Client: A leucine on a helix of my target, a pyocin knob domain-containing protein from Sellimonas, lies against several side chains of my starting nanobody. How do substitutions around this site fare?

Target: MYGGTEIPKNSDMNSYNKFGNYYCPTNSAALTLKNAPFTEAFTMTVEAAAGIPDKYQGQIYRRLGDGAIAYRYYSNDGSRWLDYVYFVGKSSLTN

Starting nanobody: QVQLQESGGGLVQAGGSLRLSCAAAGRTSSLYLIGWFRQAPGKEREFVGTMVLSNGITYYADSVKGRFIISRDNAKNTVYLQMNSLKPEDTAVYYCAALSSPLGSLYNAKYWGQGTQVTVSS

The predicted pose of the binder on its target:
């Protein structure tokens, strides 16, 4: 049994603030999502970035094709998601 | 910069067909995706379908799959939305949008057209 929850098509990633492991299994599904960091399939974890449940959540995304990472943090005042920070690889191997 | 302009909207009877065009101008060689959205009055903007420009692969929302077909004319920098078997619930303003990379969400695209009205009468 896989330990993650499938993100339904047409979901808004701004609504994913509960601790857990999630996945978007296909590019077609990813393209339906609002406020996602990738147009391609990914896994995502919501964590308590400040160690306090249900506040200061972080979303960590891992793109399936190449392992690119995107991260964003829910603001300290609890009002909004901050902008994504991207950690993407180069198109070629490092020398 | 990229400019997008939709055309081809209009009034059509249920069961009919329309073809929308999304003409791209400007720095179009940098585009990764061109996609279609629609928005009915009082509703949120909804993904319809998209094409990856490098390889022509298309993706569609479930509500239009099998009825709508995205194609393109490489020579004219134009993407088409062929809409068949139209239903009254397809009535909306149709927008095209473009992304220059696989990062981000097509809902949050930098480049949008002005929209074209499609009205499907019962």
């Amino acid at each position: 049994m896989y330990g993650g929850t499938e993100i339904p098509k047409n979901s808004d990633m701004n609504s994913y603030n509960k601790f857990g492991n999630y996945y978007c299994p296909t590019n077609s599904a990813a393209l339906t999502l609002k406020n996602a960091p990738f147009t391609e399939a990914f896994t995502m974890t919501v964590e308590a970035a400040a160690g306090i449940p249900d506040k200061y959540q972080g979303q960590i995304y891992r793109r399936l094709g190449d392992g690119a990472i995107a991260y964003r943090y829910y603001s300290n005042d609890g009002s909004r998601w901050l902008d994504y920070v991207y950690f993407v690889g180069k198109s070629s191997l490092t020398n | 910069q990229v400019q997008l302009q939709e055309s081809g909207g209009g009034l059509v009877q249920a069961g009919g067909s329309l073809r929308l065009s999304c003409a791209a101008a400007g720095r179009t060689s940098s585009l990764y995706l061109i996609g279609w959205f629609r928005q009915a009055p009082g509703k949120e903007r909804e993904f319809v379908g998209t094409m990856v420009l490098s390889n022509g692969i298309t993706y569609y929302a479930d509500s239009v799959k099998g009825r709508f077909i995205i194609s393109r004319d490489n020579a004219k920098n134009t993407v088409y939305l062929q809409m068949n078997s139209l239903k009254p619930e397809d009535t909306a303003v149709y927008y095209c949008a473009a992304l220059s990379s696989p990062l981000g969400s097509l809902y949050n695209a930098k480049y949008w057209g002005q929209g074209t009205q499609v009205t499907v009468s019962s």

Consultant: The complexes are models, so structures and binding outcomes alike are computed rather than measured. Numbering is sequential along each chain, not an antibody scheme. That leucine is target L31, which meets binder F47, T50 and Y59, while CDR3 runs along the target loop from L33 to T39. Each mutant is compared with the template, the best design so far.

Client: What does Y32->L in CDR1 do?

Consultant: Predicted binding is reduced. The binder's tyrosine grazes target T39 and E40, whereas leucine makes no lasting contact. The longer aromatic side chain may be needed to reach this edge of the site.

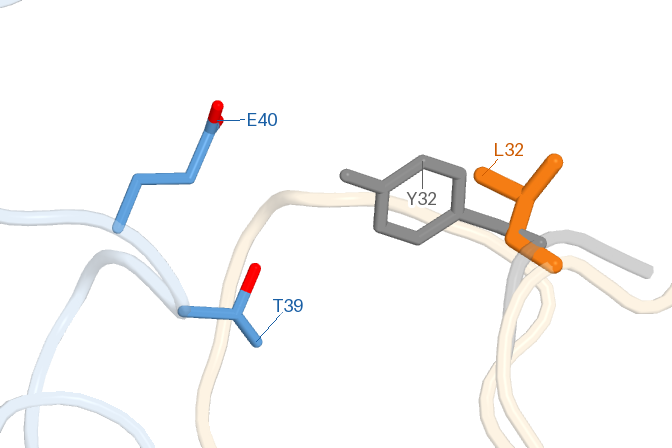
Y32->L beside target T39 and E40, with the old side chain gray, the new one orange and target residues blue. These views use one predicted model apiece and draw its polar contacts as dashes; a bond that most other predictions lack is treated as absent in the text.

Client: And S105->N, in CDR3?

Consultant: It ranks worse. Serine hydrogen-bonds to the backbone of target L33, rests against N35 and A36, and pairs backbone to backbone with A36. Asparagine still bonds to L33 and A36, but the backbone pairing goes, as does that between binder G104 and target T39. The larger side chain probably nudges the two loops out of register.

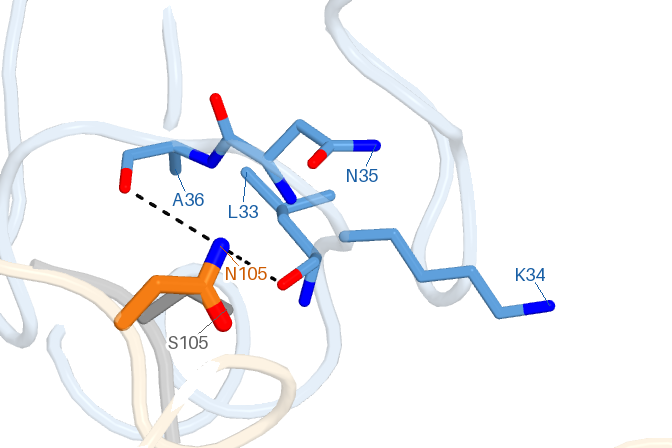
S105->N with target L33, K34, N35 and A36.

Client: What about L99->M, also in CDR3?

Consultant: Predicted affinity rises, and this mutant becomes the template. Leucine only brushes target T39, while methionine settles against it, although binder L33 loses its own contact there. A flexible, unbranched hydrophobic chain seems to reach the threonine more easily.

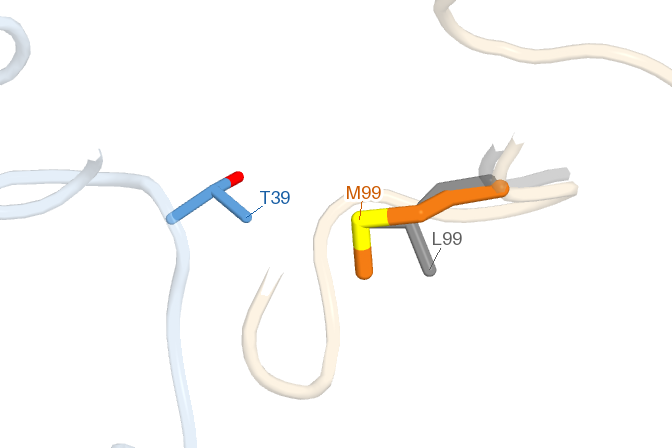
L99->M beside target T39.

Client: How does N108->L compare, farther along CDR3?

Consultant: It scores below the template. Both side chains just skim target N35, so the contacts don't explain the drop. A hydrophobic group may be unwelcome at this polar margin.

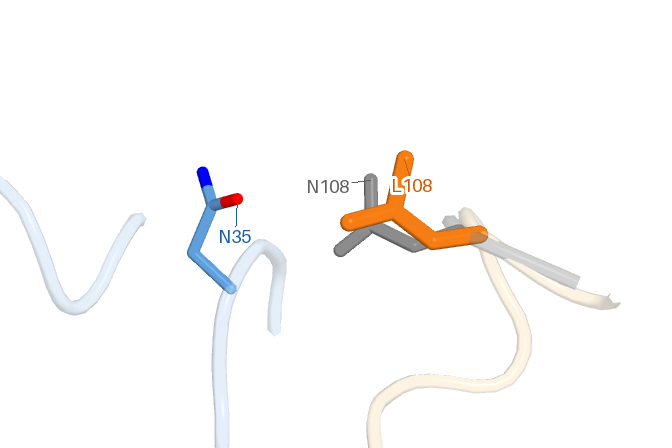
N108->L beside target N35.

Client: What happens with Y59->V in CDR2?

Consultant: Predicted binding is essentially unchanged, so the template keeps tyrosine. Its side chain hydrogen-bonds to target N27 and lies across N27, S28 and L31; valine retains only S28 and L31. Elsewhere, binder L33 and P102 gain contact with target T39 and E40 respectively, while binder F47 leaves L31 and Y107 leaves T32. These shifts may roughly cancel.

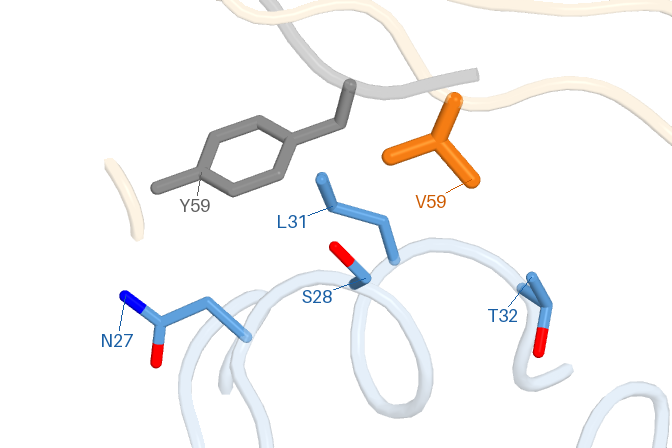
Y59->V with target N27, S28, L31 and T32.

Client: And nearby, I57->T?

Consultant: It ranks about level and is not adopted. Neither residue holds a contact with the target, so making this CDR2 position more polar presumably matters little.

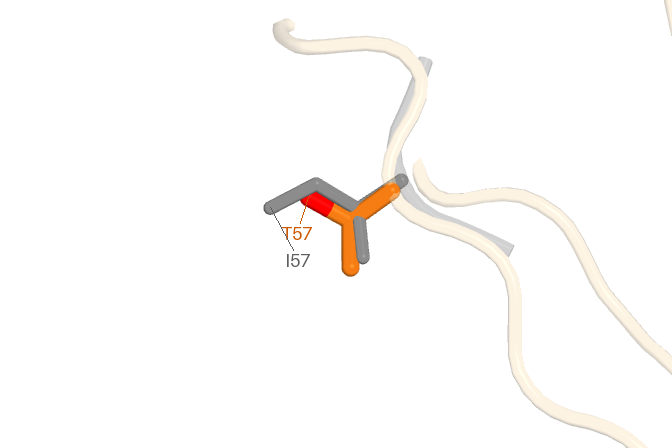
I57->T, with no target residue close enough to draw.

Client: What does S105->R give?

Consultant: Predicted affinity falls sharply. The mutant cannot be placed reliably on the target, so I can't describe its contacts. Serine fits close to the backbone of target L33 and A36; arginine is probably too long for that space, and would bring positive charge near target K34.

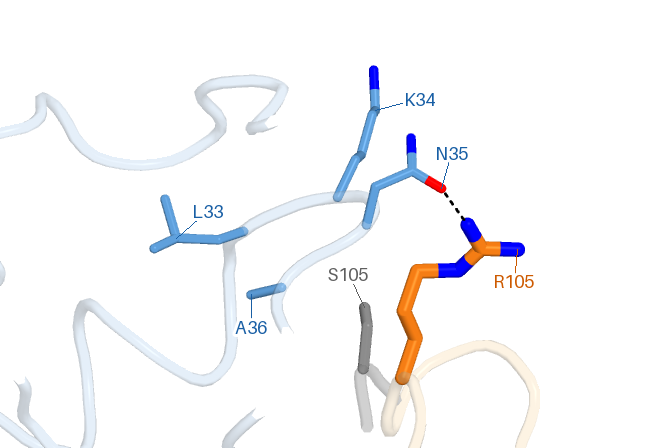
S105->R with target L33, K34, N35 and A36.

Client: How about Y107->E in CDR3?

Consultant: Predicted affinity decreases. Tyrosine covers target T32, L33 and K34, but glutamate touches only K34, and binder S105 loses its hydrogen bond to target L33. Despite the opposite charges, no salt bridge appears with the lysine. The broad ring seems more useful here, perhaps also steadying its neighbors.

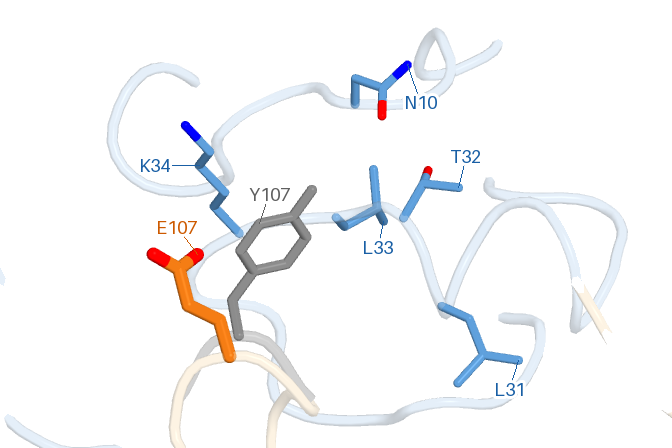
Y107->E with target N10, L31, T32, L33 and K34.

Client: And N108->S?

Consultant: Predicted affinity holds about steady, and asparagine stays. Serine gives up the faint contact with target N35 at no apparent cost. That suggests leucine's penalty comes from its bulk or hydrophobicity, rather than from removing asparagine.

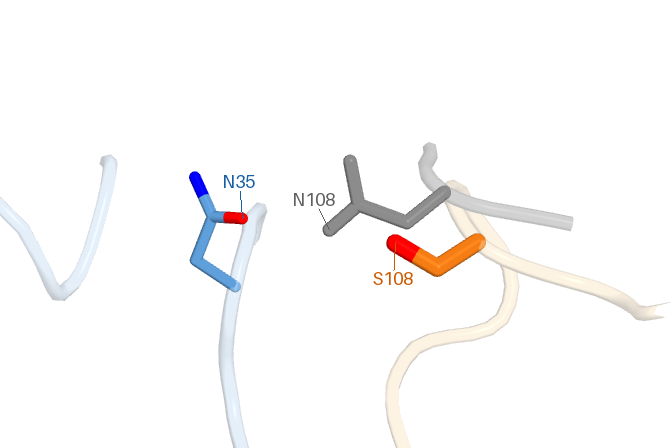
N108->S beside target N35.

Client: What is the result of M99->E?

Consultant: It ranks far worse. Methionine lies against target T39, but glutamate yields no dependable model of the complex. I infer that a charge is costly where leucine and methionine both fit, and target E40 next door could add repulsion.

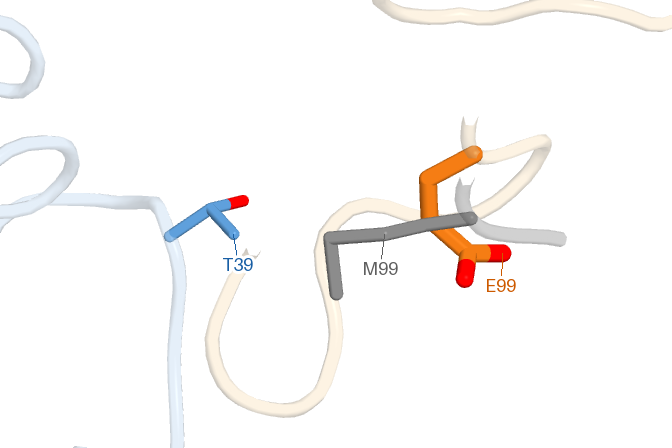
M99->E beside target T39.

Client: What about S105->N now that the template carries M99?

Consultant: Predicted binding is greatly reduced. Asparagine keeps the contact with target N35 but loses serine's hydrogen bonds to L33 and A36. Binder G104 again lets go of target T39, and binder Y107 comes off T32. Both larger replacements at this position point to a tight space.

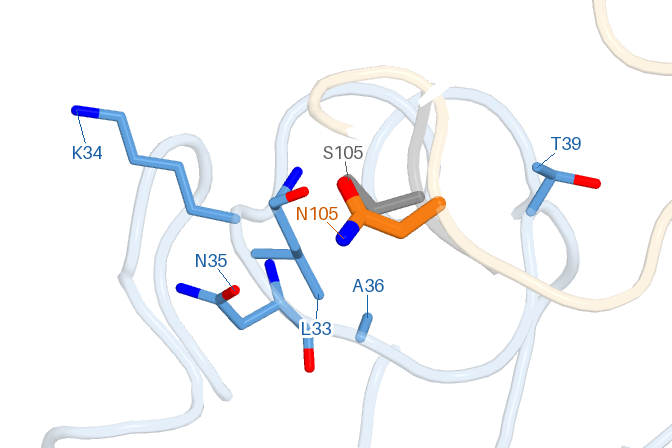
S105->N with target L33, K34, N35, A36 and T39.

Client: How does P102->H in CDR3 fare?

Consultant: This mutant scores below the template. Proline's backbone hydrogen-bonds to target T39, whereas the histidine residue bonds to E40 and R63 instead, and binder G104 also loses its bond to T39. There are gains: binder Y32 bonds to target E40, binder L33 meets T39, and binder L106 meets L31. They apparently don't make up for the lost backbone pairing, which proline's rigid ring may help to set.

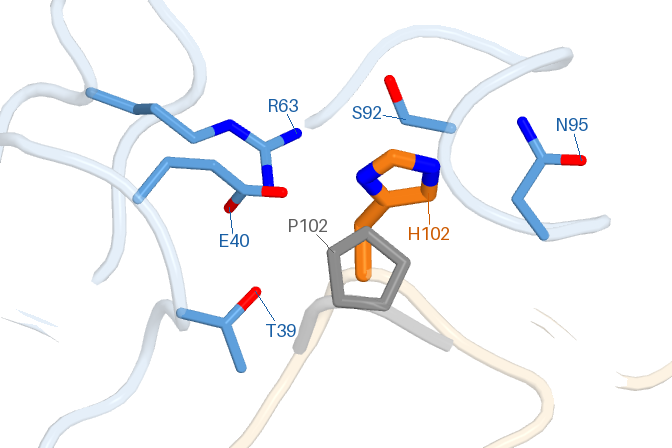
P102->H with target T39, E40, R63, S92 and N95.

Client: And Y59->M?

Consultant: Predicted affinity falls. Methionine touches target N27 and L31 but loses S28 and the hydrogen bond to N27, although binder L106 gains contact with L31. Valine also lacks that bond and holds level, so losing S28, or having a more mobile side chain, is a likelier cause.

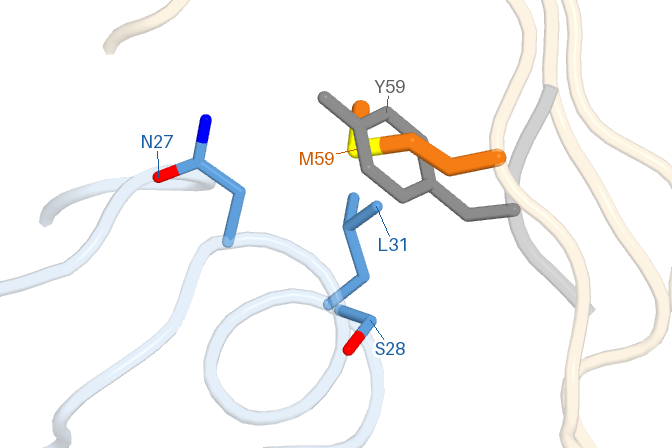
Y59->M with target N27, S28 and L31.

Client: What does L106->F do in CDR3?

Consultant: Predicted binding is improved, making this the template, with M99 retained. The binder's leucine only glances off target L31 and T39, while phenylalanine sits against L31. Its larger ring probably completes the hydrophobic cluster that binder F47, T50 and Y59 form around that leucine.

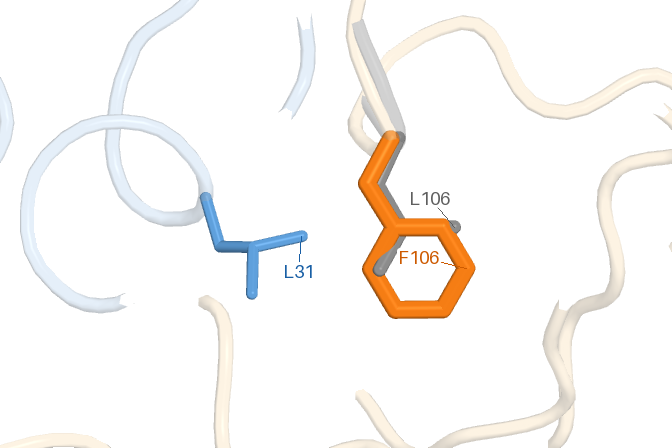
L106->F beside target L31.

Client: What about N55->T in CDR2?

Consultant: It ranks about the same, so the template stands. Neither asparagine nor threonine engages the target consistently, and this exchange of small polar groups appears to fall outside the interface.

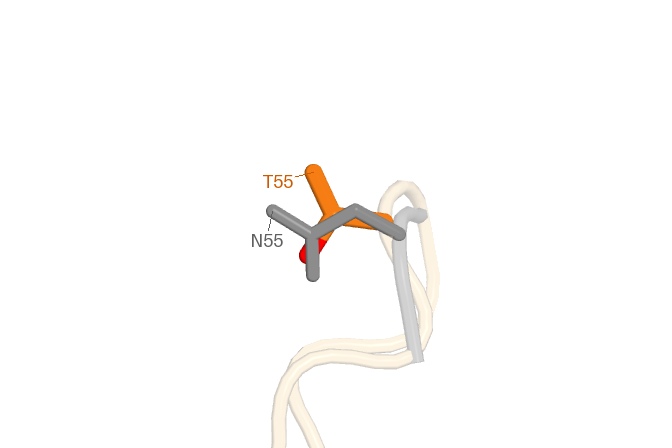
N55->T, with no target residue near enough to show.

Client: How does Y59->Q compare?

Consultant: Predicted affinity decreases. Glutamine keeps only target L31, giving up tyrosine's hydrogen bond and its contacts with N27 and S28. Like methionine, it is flexible and misses S28, which supports the idea that this position should cover S28 and L31 together.

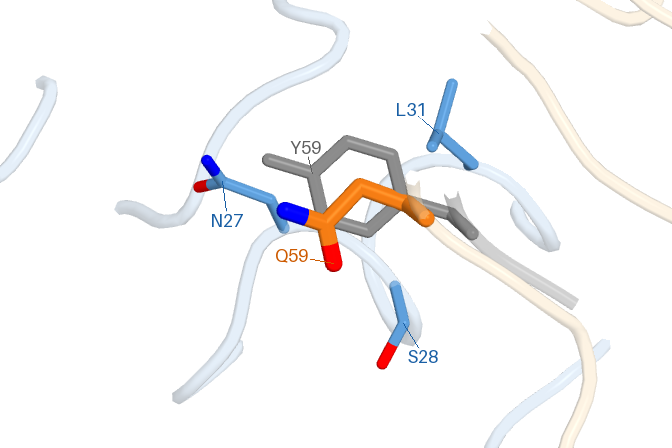
Y59->Q with target N27, S28 and L31.

Client: And I57->T on the template with F106?

Consultant: Predicted binding is again about unchanged, and isoleucine stays. Both side chains remain without a persistent target contact, so the position seems just as peripheral in this background.

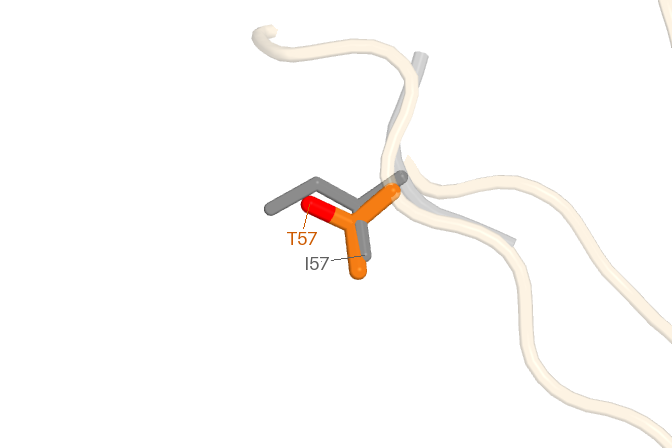
I57->T, with no target residue within drawing range.

Client: What happens with G104->V in CDR3?

Consultant: It scores far below the template. Glycine's backbone hydrogen-bonds to target P37, T39 and Y86, and valine retains only the bond to P37. Binder L103 takes over bonding to Y86, but binder P102 loses a bond to T39. Having no side chain probably lets glycine adopt a shape and a closeness to the target that branched valine cannot.

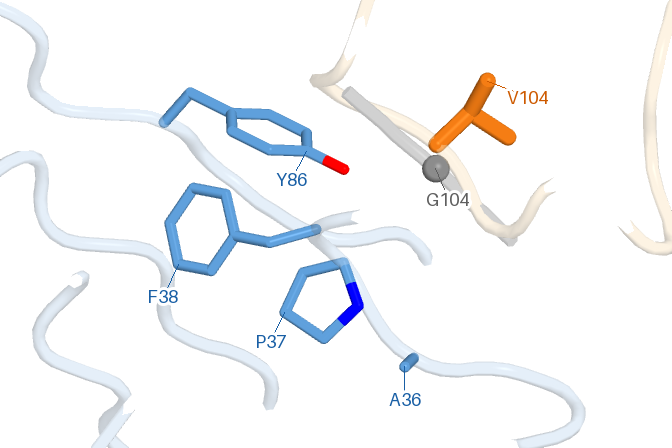
G104->V with target A36, P37, F38 and Y86.

Client: And T50->N in CDR2?

Consultant: Predicted affinity falls steeply. Both residues touch target L31, and binder Y59 loses its hydrogen bond to target N27. That loss is an incomplete explanation, since Y59->V tolerates it. Perhaps a polar amide suits the cluster around L31 less well than threonine with its methyl group.

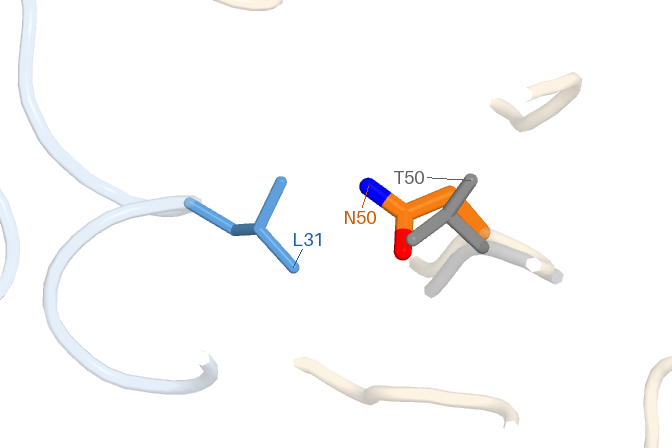
T50->N beside target L31.

Client: Which design comes out best overall?

Consultant: The one carrying L99->M/L106->F. It ranks far better than the starting nanobody in predicted binding, though its modeled interface is only moderately confident.

Final nanobody: QVQLQESGGGLVQAGGSLRLSCAAAGRTSSLYLIGWFRQAPGKEREFVGTMVLSNGITYYADSVKGRFIISRDNAKNTVYLQMNSLKPEDTAVYYCAAMSSPLGSFYNAKYWGQGTQVTVSS

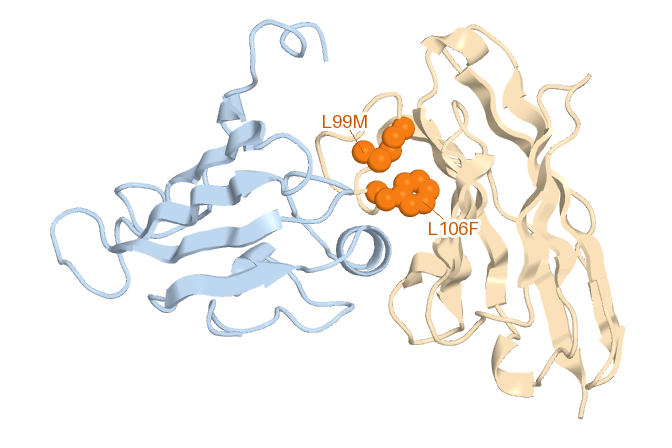
The whole final complex, with the target pale blue, the binder pale orange and the side chains changed by L99->M/L106->F as orange spheres.

Client: So what does this target want from a binder?

Consultant: The predictions favor close backbone pairing with the target loop, flanked by hydrophobic contact. Binder P102, G104 and S105 hydrogen-bond along the stretch from target L33 to T39, and appear to need a rigid proline, a glycine and a small polar side chain respectively.

Around them, the models prefer methionine at binder position 99 against target T39, phenylalanine at 106 and threonine at 50 against L31, and tyrosine at 107 across target T32 to K34. Binder position 59 does best with tyrosine or valine, covering S28 and L31. Other contacts persist but are untested by substitution: binder L103 with target F38 and Y86, F47 with L31, and salt bridges from binder E44 to target K34 and binder D62 to target K9.

On the binder, the predictions argue against added bulk at 104 or 105, histidine at 102, glutamate at 99 or 107, asparagine at 50, long flexible side chains at 59, and leucine at 32 or 108. Threonine at 55 or 57 and serine at 108 look tolerated, with no predicted gain.